# Side-chain swaps in a nanobody against an Xre-family antitoxin

The target is an Xre-family antitoxin from Bacillota, or possibly one domain of it: MLTQLGIFLRKLRLDCGEIMKEMATKLDVSSSFLSAVENGKKKMPESWYDTIVNLYNLDKEKQDELMTAIEESQKSLEINLEDLSKEKKRLAFSFARELENMNKEEVDKMKIFFKKDGE

The starting binder is this nanobody: QVQLQESGGGLVQPGGSLRLSCAASGDISGLLEMGWYRQSPGKQRELVATIDSDGDTDHVYSVKGRFTISRENAKNAWYLQMNSLKPEDTGVYYCHAVDLYDGPSWGQGTQVTVSS

Here is the predicted structure of the unmutated complex.
């Protein structure tokens, strides 16, 4: 069953006149892996948001659409901490610990903090 | 980041065999897919075989029955057993991994030459 990310990626390929192998090649993955991610059987690499935005020159609307599709398709997020400063590692752990219990007001404040263009 | 080191390339006669090895080091906790690509002179790099974190394998049609990918979890390594080699298998073979955090990573490449 296709995820929302899978639906987005198939539409993107149709809009660009590409087949799955061509997109997989651009992403440096196998067609089987790309298919597995689209069907929610494998995790999506975290680099794909930026990679897909740049490879396909997505405008703002398509970028938001992609992010929404990713969010609706993913059950978990993993963050590599190895290259982060001690302070950033502590922040990441604190955020992960508190996220599930944030109320709507706290969530809205965090959205504003991470959204640099304001609107 | 994941670092990849290949070994096992060389010169072999048609019909011969080689075994390529890849060892992964660095932050390997996020490996999602591992594999081998190759690039023949004058051609684009192409996928040869993959093995995922669940052990499921895939091979391109031109090597099915002749090449076998496998992995050794204890060593964070994977291998390409190449049997019944043909001149068209000549090229540079690249170890490849897809990481959850950093995406694809590549080895330096190892030359495989199949000639009489």
């Amino acid at each position: 069953m296709l995820t929302q990310l899978g639906i987005f990626l198939r539409k993107l390929r149709l809009d660009c006149g590409e087949i799955m192998k061509e997109m997989a090649t651009k992403l440096d993955v196998s067609s089987s892996f790309l298919s597995a991610v689209e069907n929610g059987k494998k995790k999506m690499p975290e680099s794909w948001y930026d990679t897909i935005v740049n490879l396909y020159n997505l405008d703002k609307e398509k970028q938001d659409e992609l992010m929404t599709a990713i969010e609706e398709s993913q059950k978990s997020l993993e963050i590599n901490l190895e290259d982060l400063s001690k302070e950033k590692k502590r922040l990441a752990f604190s955020f992960a610990r508190e996220l599930e219990n944030m109320n709507k007001e706290e969530v809205d404040k965090m959205k504003i903090f991470f959204k640099k263009d304001g609107e | 980041q994941v670092q990849l080191q290949e070994s096992g390339g060389g010169l072999v006669q048609p019909g011969g065999s080689l075994r390529l090895s890849c060892a992964a080091s660095g932050d390997i906790s996020g490996l999602l897919e591992m594999g081998w690509y190759r690039q023949s002179p004058g051609k684009q790099r192409e996928l040869v075989a993959t093995i995922d974190s669940d052990g499921d394998t895939d091979h391109v049609y031109s090597v099915k029955g002749r090449f076998t990918i496998s992995r050794e979890n204890a060593k964070n390594a994977w291998y390409l057993q190449m049997n019944s080699l043909k001149p068209e298998d000549t090229g540079v073979y690249y170890c490849h991994a897809v990481d959850l955090y950093d995406g694809p990573s590549w080895g330096q490449g190892t030359q495989v030459t199949v000639s009489s």

The site includes the target's loop residues D28 to S30 and K42 to P45, the helix residues S32, F33 and E46, and a stretch around E78. Numbering runs sequentially along each chain, with no antibody scheme. All structures here are computer models, and all binding outcomes are predicted from them rather than measured.

## E33->K

The binder's E33, in CDR1, hydrogen-bonds to target S30 and rests against F33. What happens with lysine there?

The design is predicted to bind more weakly than the starting nanobody, and the model cannot place it reliably. Lysine cannot accept a hydrogen bond from serine as glutamate can, which may explain the loss. The swap is dropped.

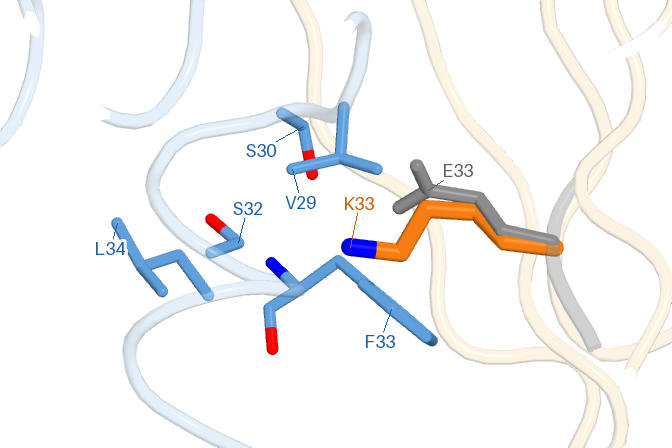
E33->K laid onto the earlier design's pose near target S30, S32 and F33, with the old side chain gray, the new one orange and target residues blue. These views use one predicted model apiece and draw its polar contacts as dashes; the text goes by what most predictions agree on, which may be fewer bonds.

## Y101->N

In CDR3, the binder's Y101 lies against target E46 and N80 and hydrogen-bonds to E78. How does the smaller asparagine compare?

Predicted binding is about the same. N101 only grazes target E46 and S47, so the tyrosine's contacts seem dispensable in this design. With nothing gained, Y101 stays.

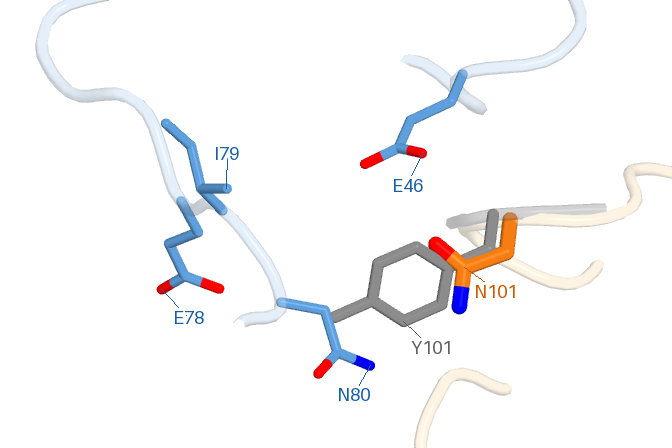
Y101->N beside target E46, E78 and N80.

## L100->E

The binder's L100, also in CDR3, touches target K43, E46 and E78, and its backbone hydrogen-bonds to that of E46. What does a negative charge do here?

The design is about as likely to bind as before, by the model. E100 keeps the backbone bond and forms a salt bridge with target K43, while binder Y101 and D102 gain hydrogen bonds to target S47. The new charge also sits near target E78, and that repulsion may cancel the gains. Leucine is retained.

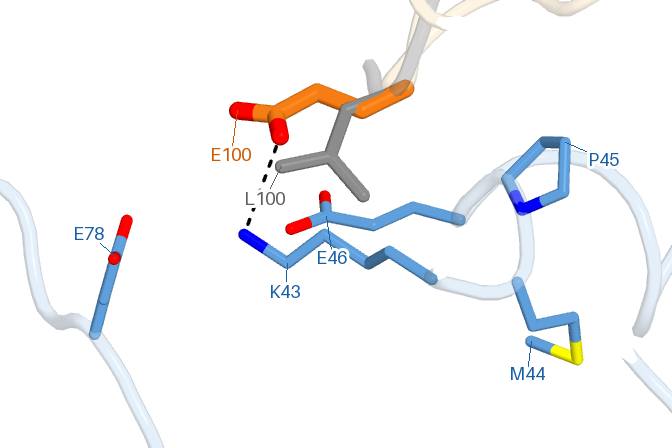
L100->E with target K43, E46 and E78.

## P104->K

P104, late in the binder's CDR3, rests on target D28. How does lysine fare in its place?

This design is expected to be a stronger binder. K104 still lies against D28 and adds a salt bridge to it, a plausible source of the gain. Other contacts shift too: the target's D28 backbone now hydrogen-bonds to binder Y37 instead of H96, and binder V98 moves from target F33 to P45. This becomes the best design so far.

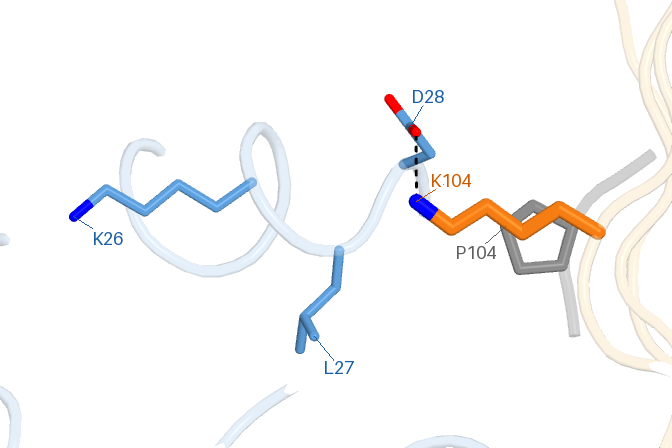
P104->K next to target K26, L27 and D28.

## L100->D

The binder's L100 now leans on target K43 and keeps its backbone bond to E46. What comes of aspartate here?

The design is predicted to bind far more weakly, with no dependable pose. Glutamate was tolerated in the starting design, so charge alone is an unlikely cause. Aspartate may be too short to lie along K43, while holding its charge close to the bonded backbone. L100 stays.

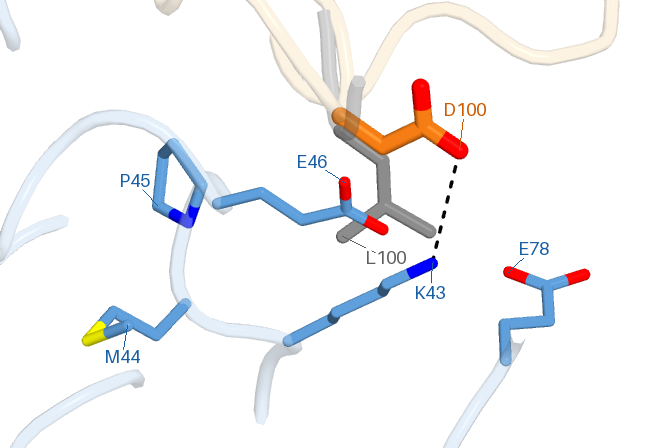
L100->D near target K43, E46 and E78.

## V98->A

The binder's V98, in CDR3, sits against target V29 and P45. What follows from trimming it to alanine?

By the model, the design is much less likely to bind, and it finds no settled position. A lone methyl group probably cannot fill the space between these nonpolar target residues as a branched side chain does. The swap is discarded.

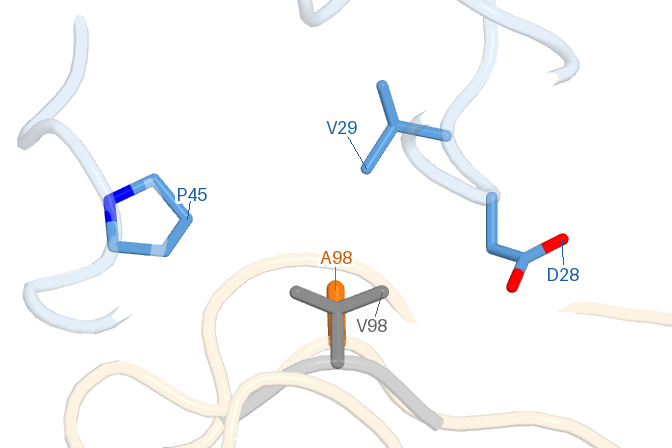
V98->A with target D28, V29 and P45.

## D99->K

D99, in the binder's CDR3, only brushes target P45. What is the effect of reversing its charge?

Tighter binding is predicted. K99 likewise only brushes P45, so direct contacts do not explain the result. The swap might shift the loop's shape or ease long-range repulsion from the target's acidic residues. The best design so far now carries K99 and K104.

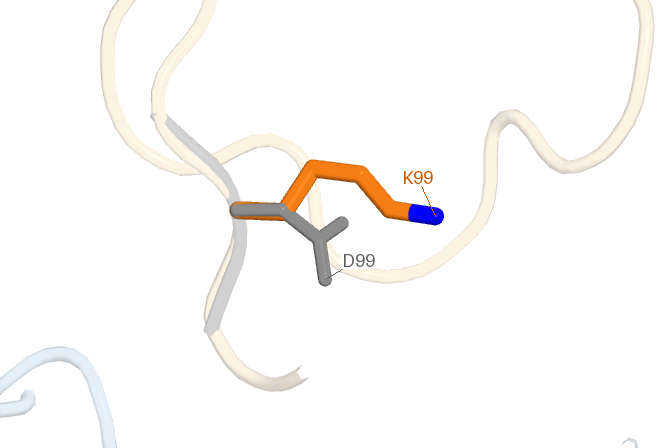
D99->K, with no target residue close enough to be drawn.

## D54->N, L100->R and Y101->L

The binder's D54, in CDR2, forms a salt bridge with target K42. Its L100 touches target K43 and E78 and bonds to the E46 backbone, while Y101 lies on E46 and E78. What if they become asparagine, arginine and leucine, respectively?

The result is expected to be a much weaker binder, and its placement is uncertain. N54 gives up the charge that paired with K42, and R100 could repel K43, but the swaps cannot be judged separately. None is kept.

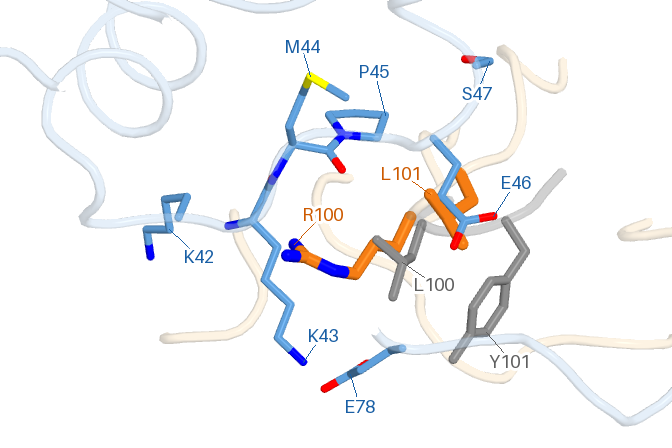
L100->R and Y101->L laid onto the earlier design's pose, near target K43, E46 and E78.

## S53->D, V98->T and K104->P

S53, in the binder's CDR2, has no lasting contact with the target. Binder V98 sits on target V29 and P45, and K104 pairs with D28. How do aspartate, threonine and a return to proline work together?

This design is predicted to bind more tightly. D53 forms a salt bridge with target K42, and T98, branched like valine, touches F33 as well as V29 and P45. P104 gives up the bridge to D28 and only skims target S47. The new contacts may outweigh that loss, though no single swap can be credited. All three go into the best design so far.

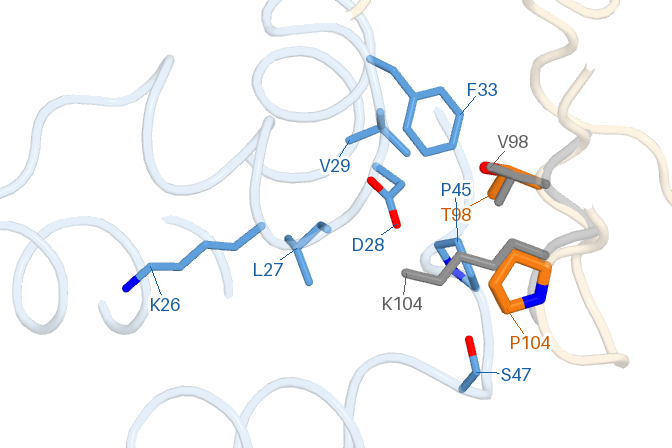
V98->T and K104->P with target D28, V29, F33, P45 and S47.

## E33->K, D54->W and Y101->R

The binder's E33 hydrogen-bonds to the side chain and backbone of target S30 and rests on F33. Its D54 pairs with target K42, and Y101 lies on E46 and E78, hydrogen-bonding to the latter. What do lysine, tryptophan and arginine make of these positions?

Binding becomes far less likely, by the model, which gives no trustworthy pose. E33->K was already unfavorable alone, and W54 cannot form a salt bridge with K42. The share of each swap is unknown, and all are dropped.

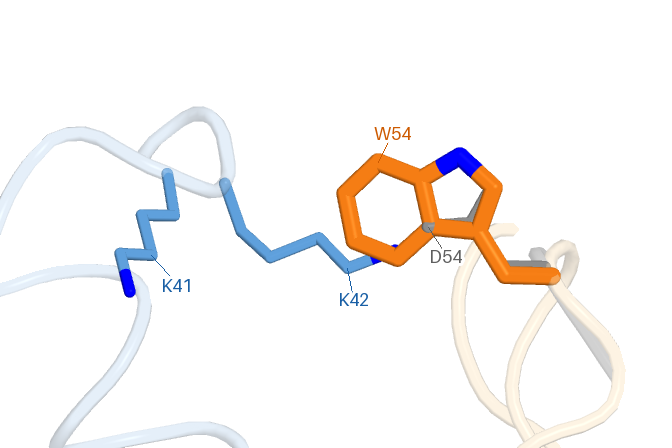
D54->W laid onto the earlier design's pose, beside target K41 and K42.

## T50->H

T50, in the binder's CDR2, rests against target S30. How does a histidine ring do there?

The design is predicted to bind much more weakly. H50 still touches S30, and binder D52 gains packing against target K42. However, the framework residue Y37 loses its contact with target D28 and its hydrogen bond to the V29 backbone. The larger ring probably nudges this target loop away from the nanobody, and threonine stays.

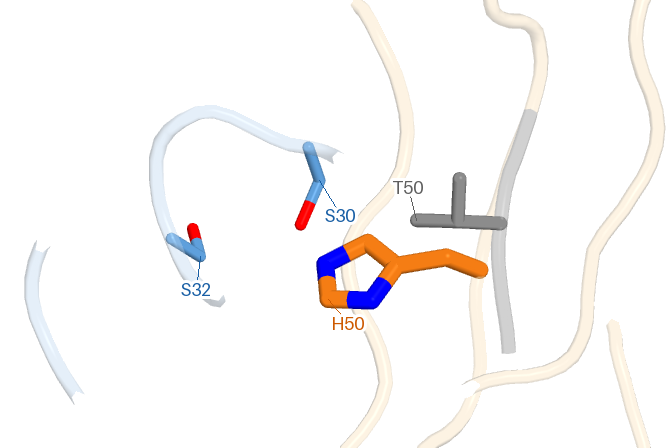
T50->H next to target S30 and S32.

## D58->G, Y101->F and P104->H

The binder's D58, in CDR2, hydrogen-bonds to target S32. Its Y101 lies on target E46 and E78 with a hydrogen bond to E78, and P104 skims S47. What happens with glycine, phenylalanine and histidine?

A far weaker binder is expected, with no reliable pose. Both G58 and F101 lack the groups that made those hydrogen bonds. Since Y101->N was tolerated earlier, losing D58 is a reasonable suspect, but it is never changed alone. The swaps are set aside.

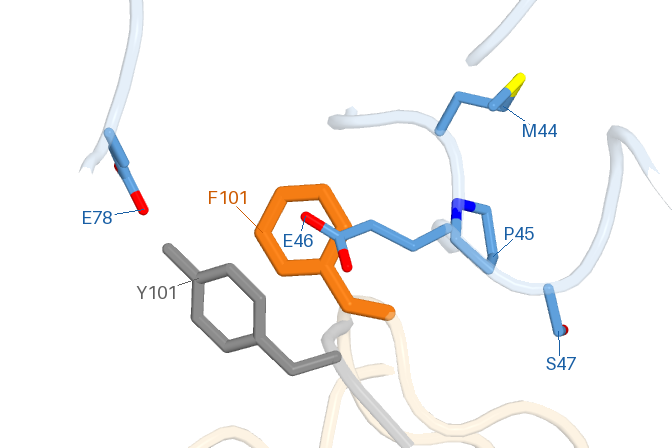
Y101->F laid onto the earlier design's pose, near target E46, S47 and E78.

## G103->A

G103, in the binder's CDR3, lies just within reach of target S47. What does adding a methyl group do?

Predicted binding hardly moves. A103 has the same faint contact with S47, suggesting that the methyl neither clashes nor fills a useful space. Glycine is kept.

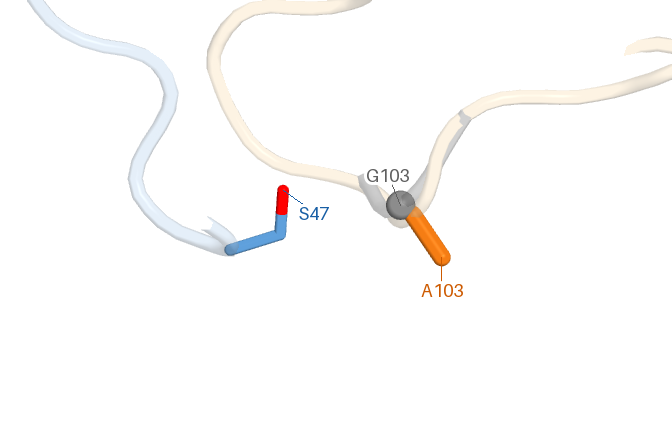
G103->A beside target S47.

## G103->S

How does serine compare with the same binder glycine, at the fringe of target S47?

The design is expected to be about as strong a binder as the best design so far. S103 only grazes S47, and its hydroxyl finds no steady partner on the target. The position seems indifferent among these small residues, so G103 remains.

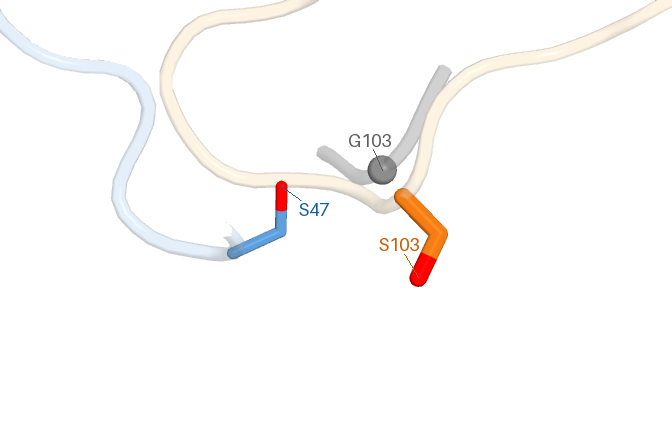
G103->S beside target S47.

## E33->L, L100->E and P104->D

The binder's E33 hydrogen-bonds to target S30 and rests on F33. Its L100 leans on target K43 and bonds to the E46 backbone, and P104 skims S47. What comes of leucine, glutamate and aspartate in these places?

The design is much less likely to bind, by the model, and has no convincing pose. Leucine cannot make E33's hydrogen bonds, and D104 could be repelled by target D28. L100->E alone was neutral earlier, which points toward the other swaps without separating them. None is carried forward.

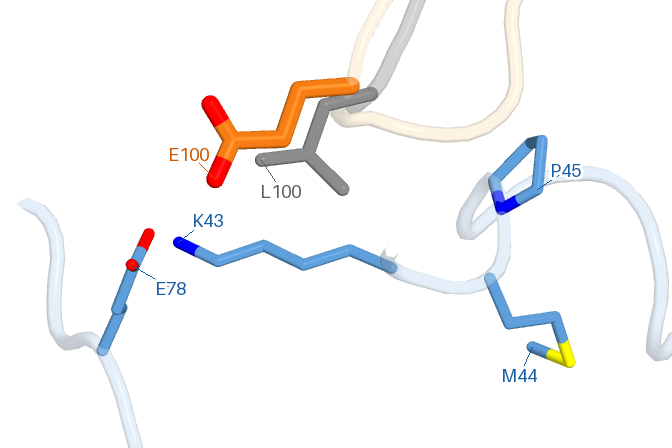
L100->E laid onto the earlier design's pose, near target K43, P45 and E78.

## H96->V, K99->D and D102->T

In CDR3, the binder's H96 lies against target D28, while K99 brushes P45 and D102 brushes S47. How does the design fare with valine, aspartate and threonine?

It is predicted to bind far more weakly. V96 has no lasting target contact, and D99 and T102 remain on the margins. Losing the contact with D28 may matter, as may undoing the favorable D99->K swap. The best design so far is unchanged.

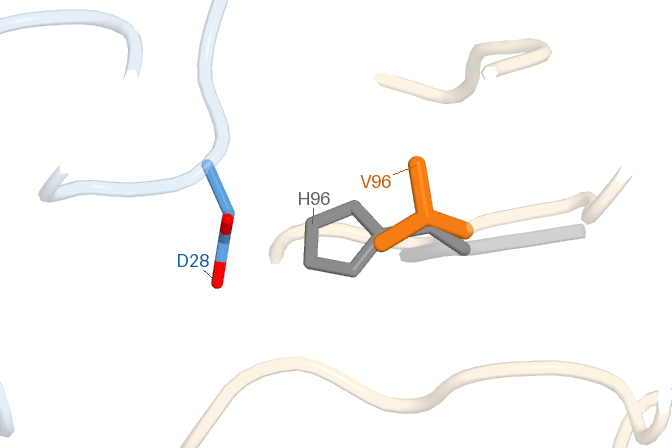
H96->V near target D28.

## L100->E

The binder's L100 still leans on target K43 and bonds to the E46 backbone. What does glutamate alone do now that D53, T98 and K99 are present?

By the model, binding is about equally likely. E100 keeps both contacts and adds a salt bridge with K43, but again lies near target E78. Attraction and repulsion appear to balance, and leucine stays.

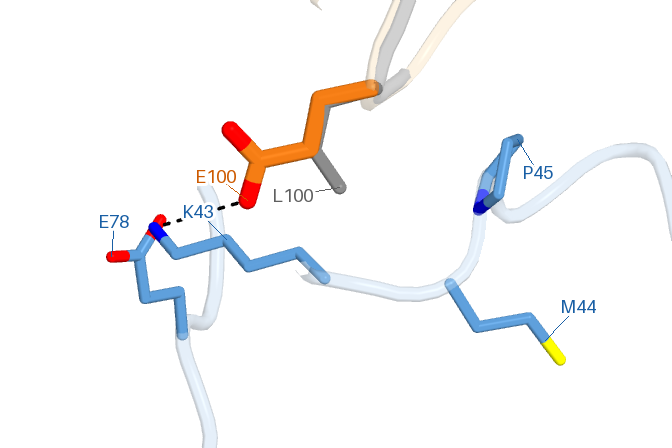
L100->E with target K43, P45 and E78.

## D53->E

The binder's D53 forms a salt bridge with target K42. What changes if the acidic side chain is one carbon longer?

Little changes in predicted binding. E53 only grazes K42, so this bridge seems dispensable, perhaps because binder D52 and D54 also pair with that lysine. This cautions against crediting D53 for the earlier joint gain. Aspartate is retained.

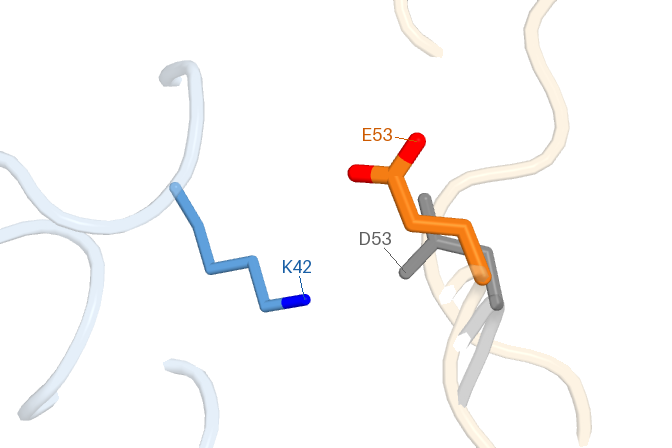
D53->E beside target K42.

## What this target wants from a binder

The best design overall differs from the start by S53->D, V98->T and D99->K, with proline back at 104: QVQLQESGGGLVQPGGSLRLSCAASGDISGLLEMGWYRQSPGKQRELVATIDDDGDTDHVYSVKGRFTISRENAKNAWYLQMNSLKPEDTGVYYCHATKLYDGPSWGQGTQVTVSS

It is expected to be a much stronger binder than the starting nanobody, although its modeled interface is only moderately certain.

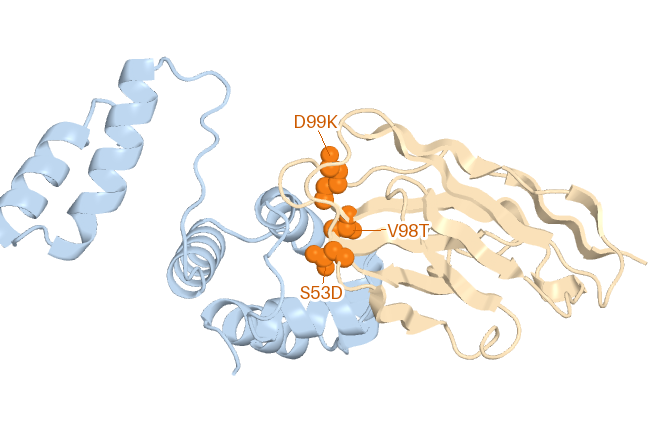
The whole final complex, with the target pale blue, the binder pale orange and the side chains that differ from the start shown as orange spheres.

The predictions favor a close fit along the target's D28 to F33 stretch. Binder E33 and D58 offer hydrogen-bond acceptors to target S30 and S32, and a compact T50 lies against S30. Binder Y37, H96 and W106 rest on target D28, with Y37 also bonding to the loop's backbone. Position 98 suits a small branched residue, valine or threonine, against target V29 and P45.

On the target's other loop, the favored design meets K42 with aspartates at binder positions 52 to 54. Position 100 takes leucine or glutamate, each long enough to lie along target K43 while the backbone bonds to E46. Lysine is preferred to aspartate at 99, despite having little direct contact. Lysine at 104 helps in one background but is not required, and 101 and 103 tolerate some change.

The swaps the predictions most clearly disfavor are lysine at 33, histidine at 50, alanine at 98 and aspartate at 100. Replacing binder D54, D58 or H96 also calls for caution, though the evidence there comes only from combined swaps.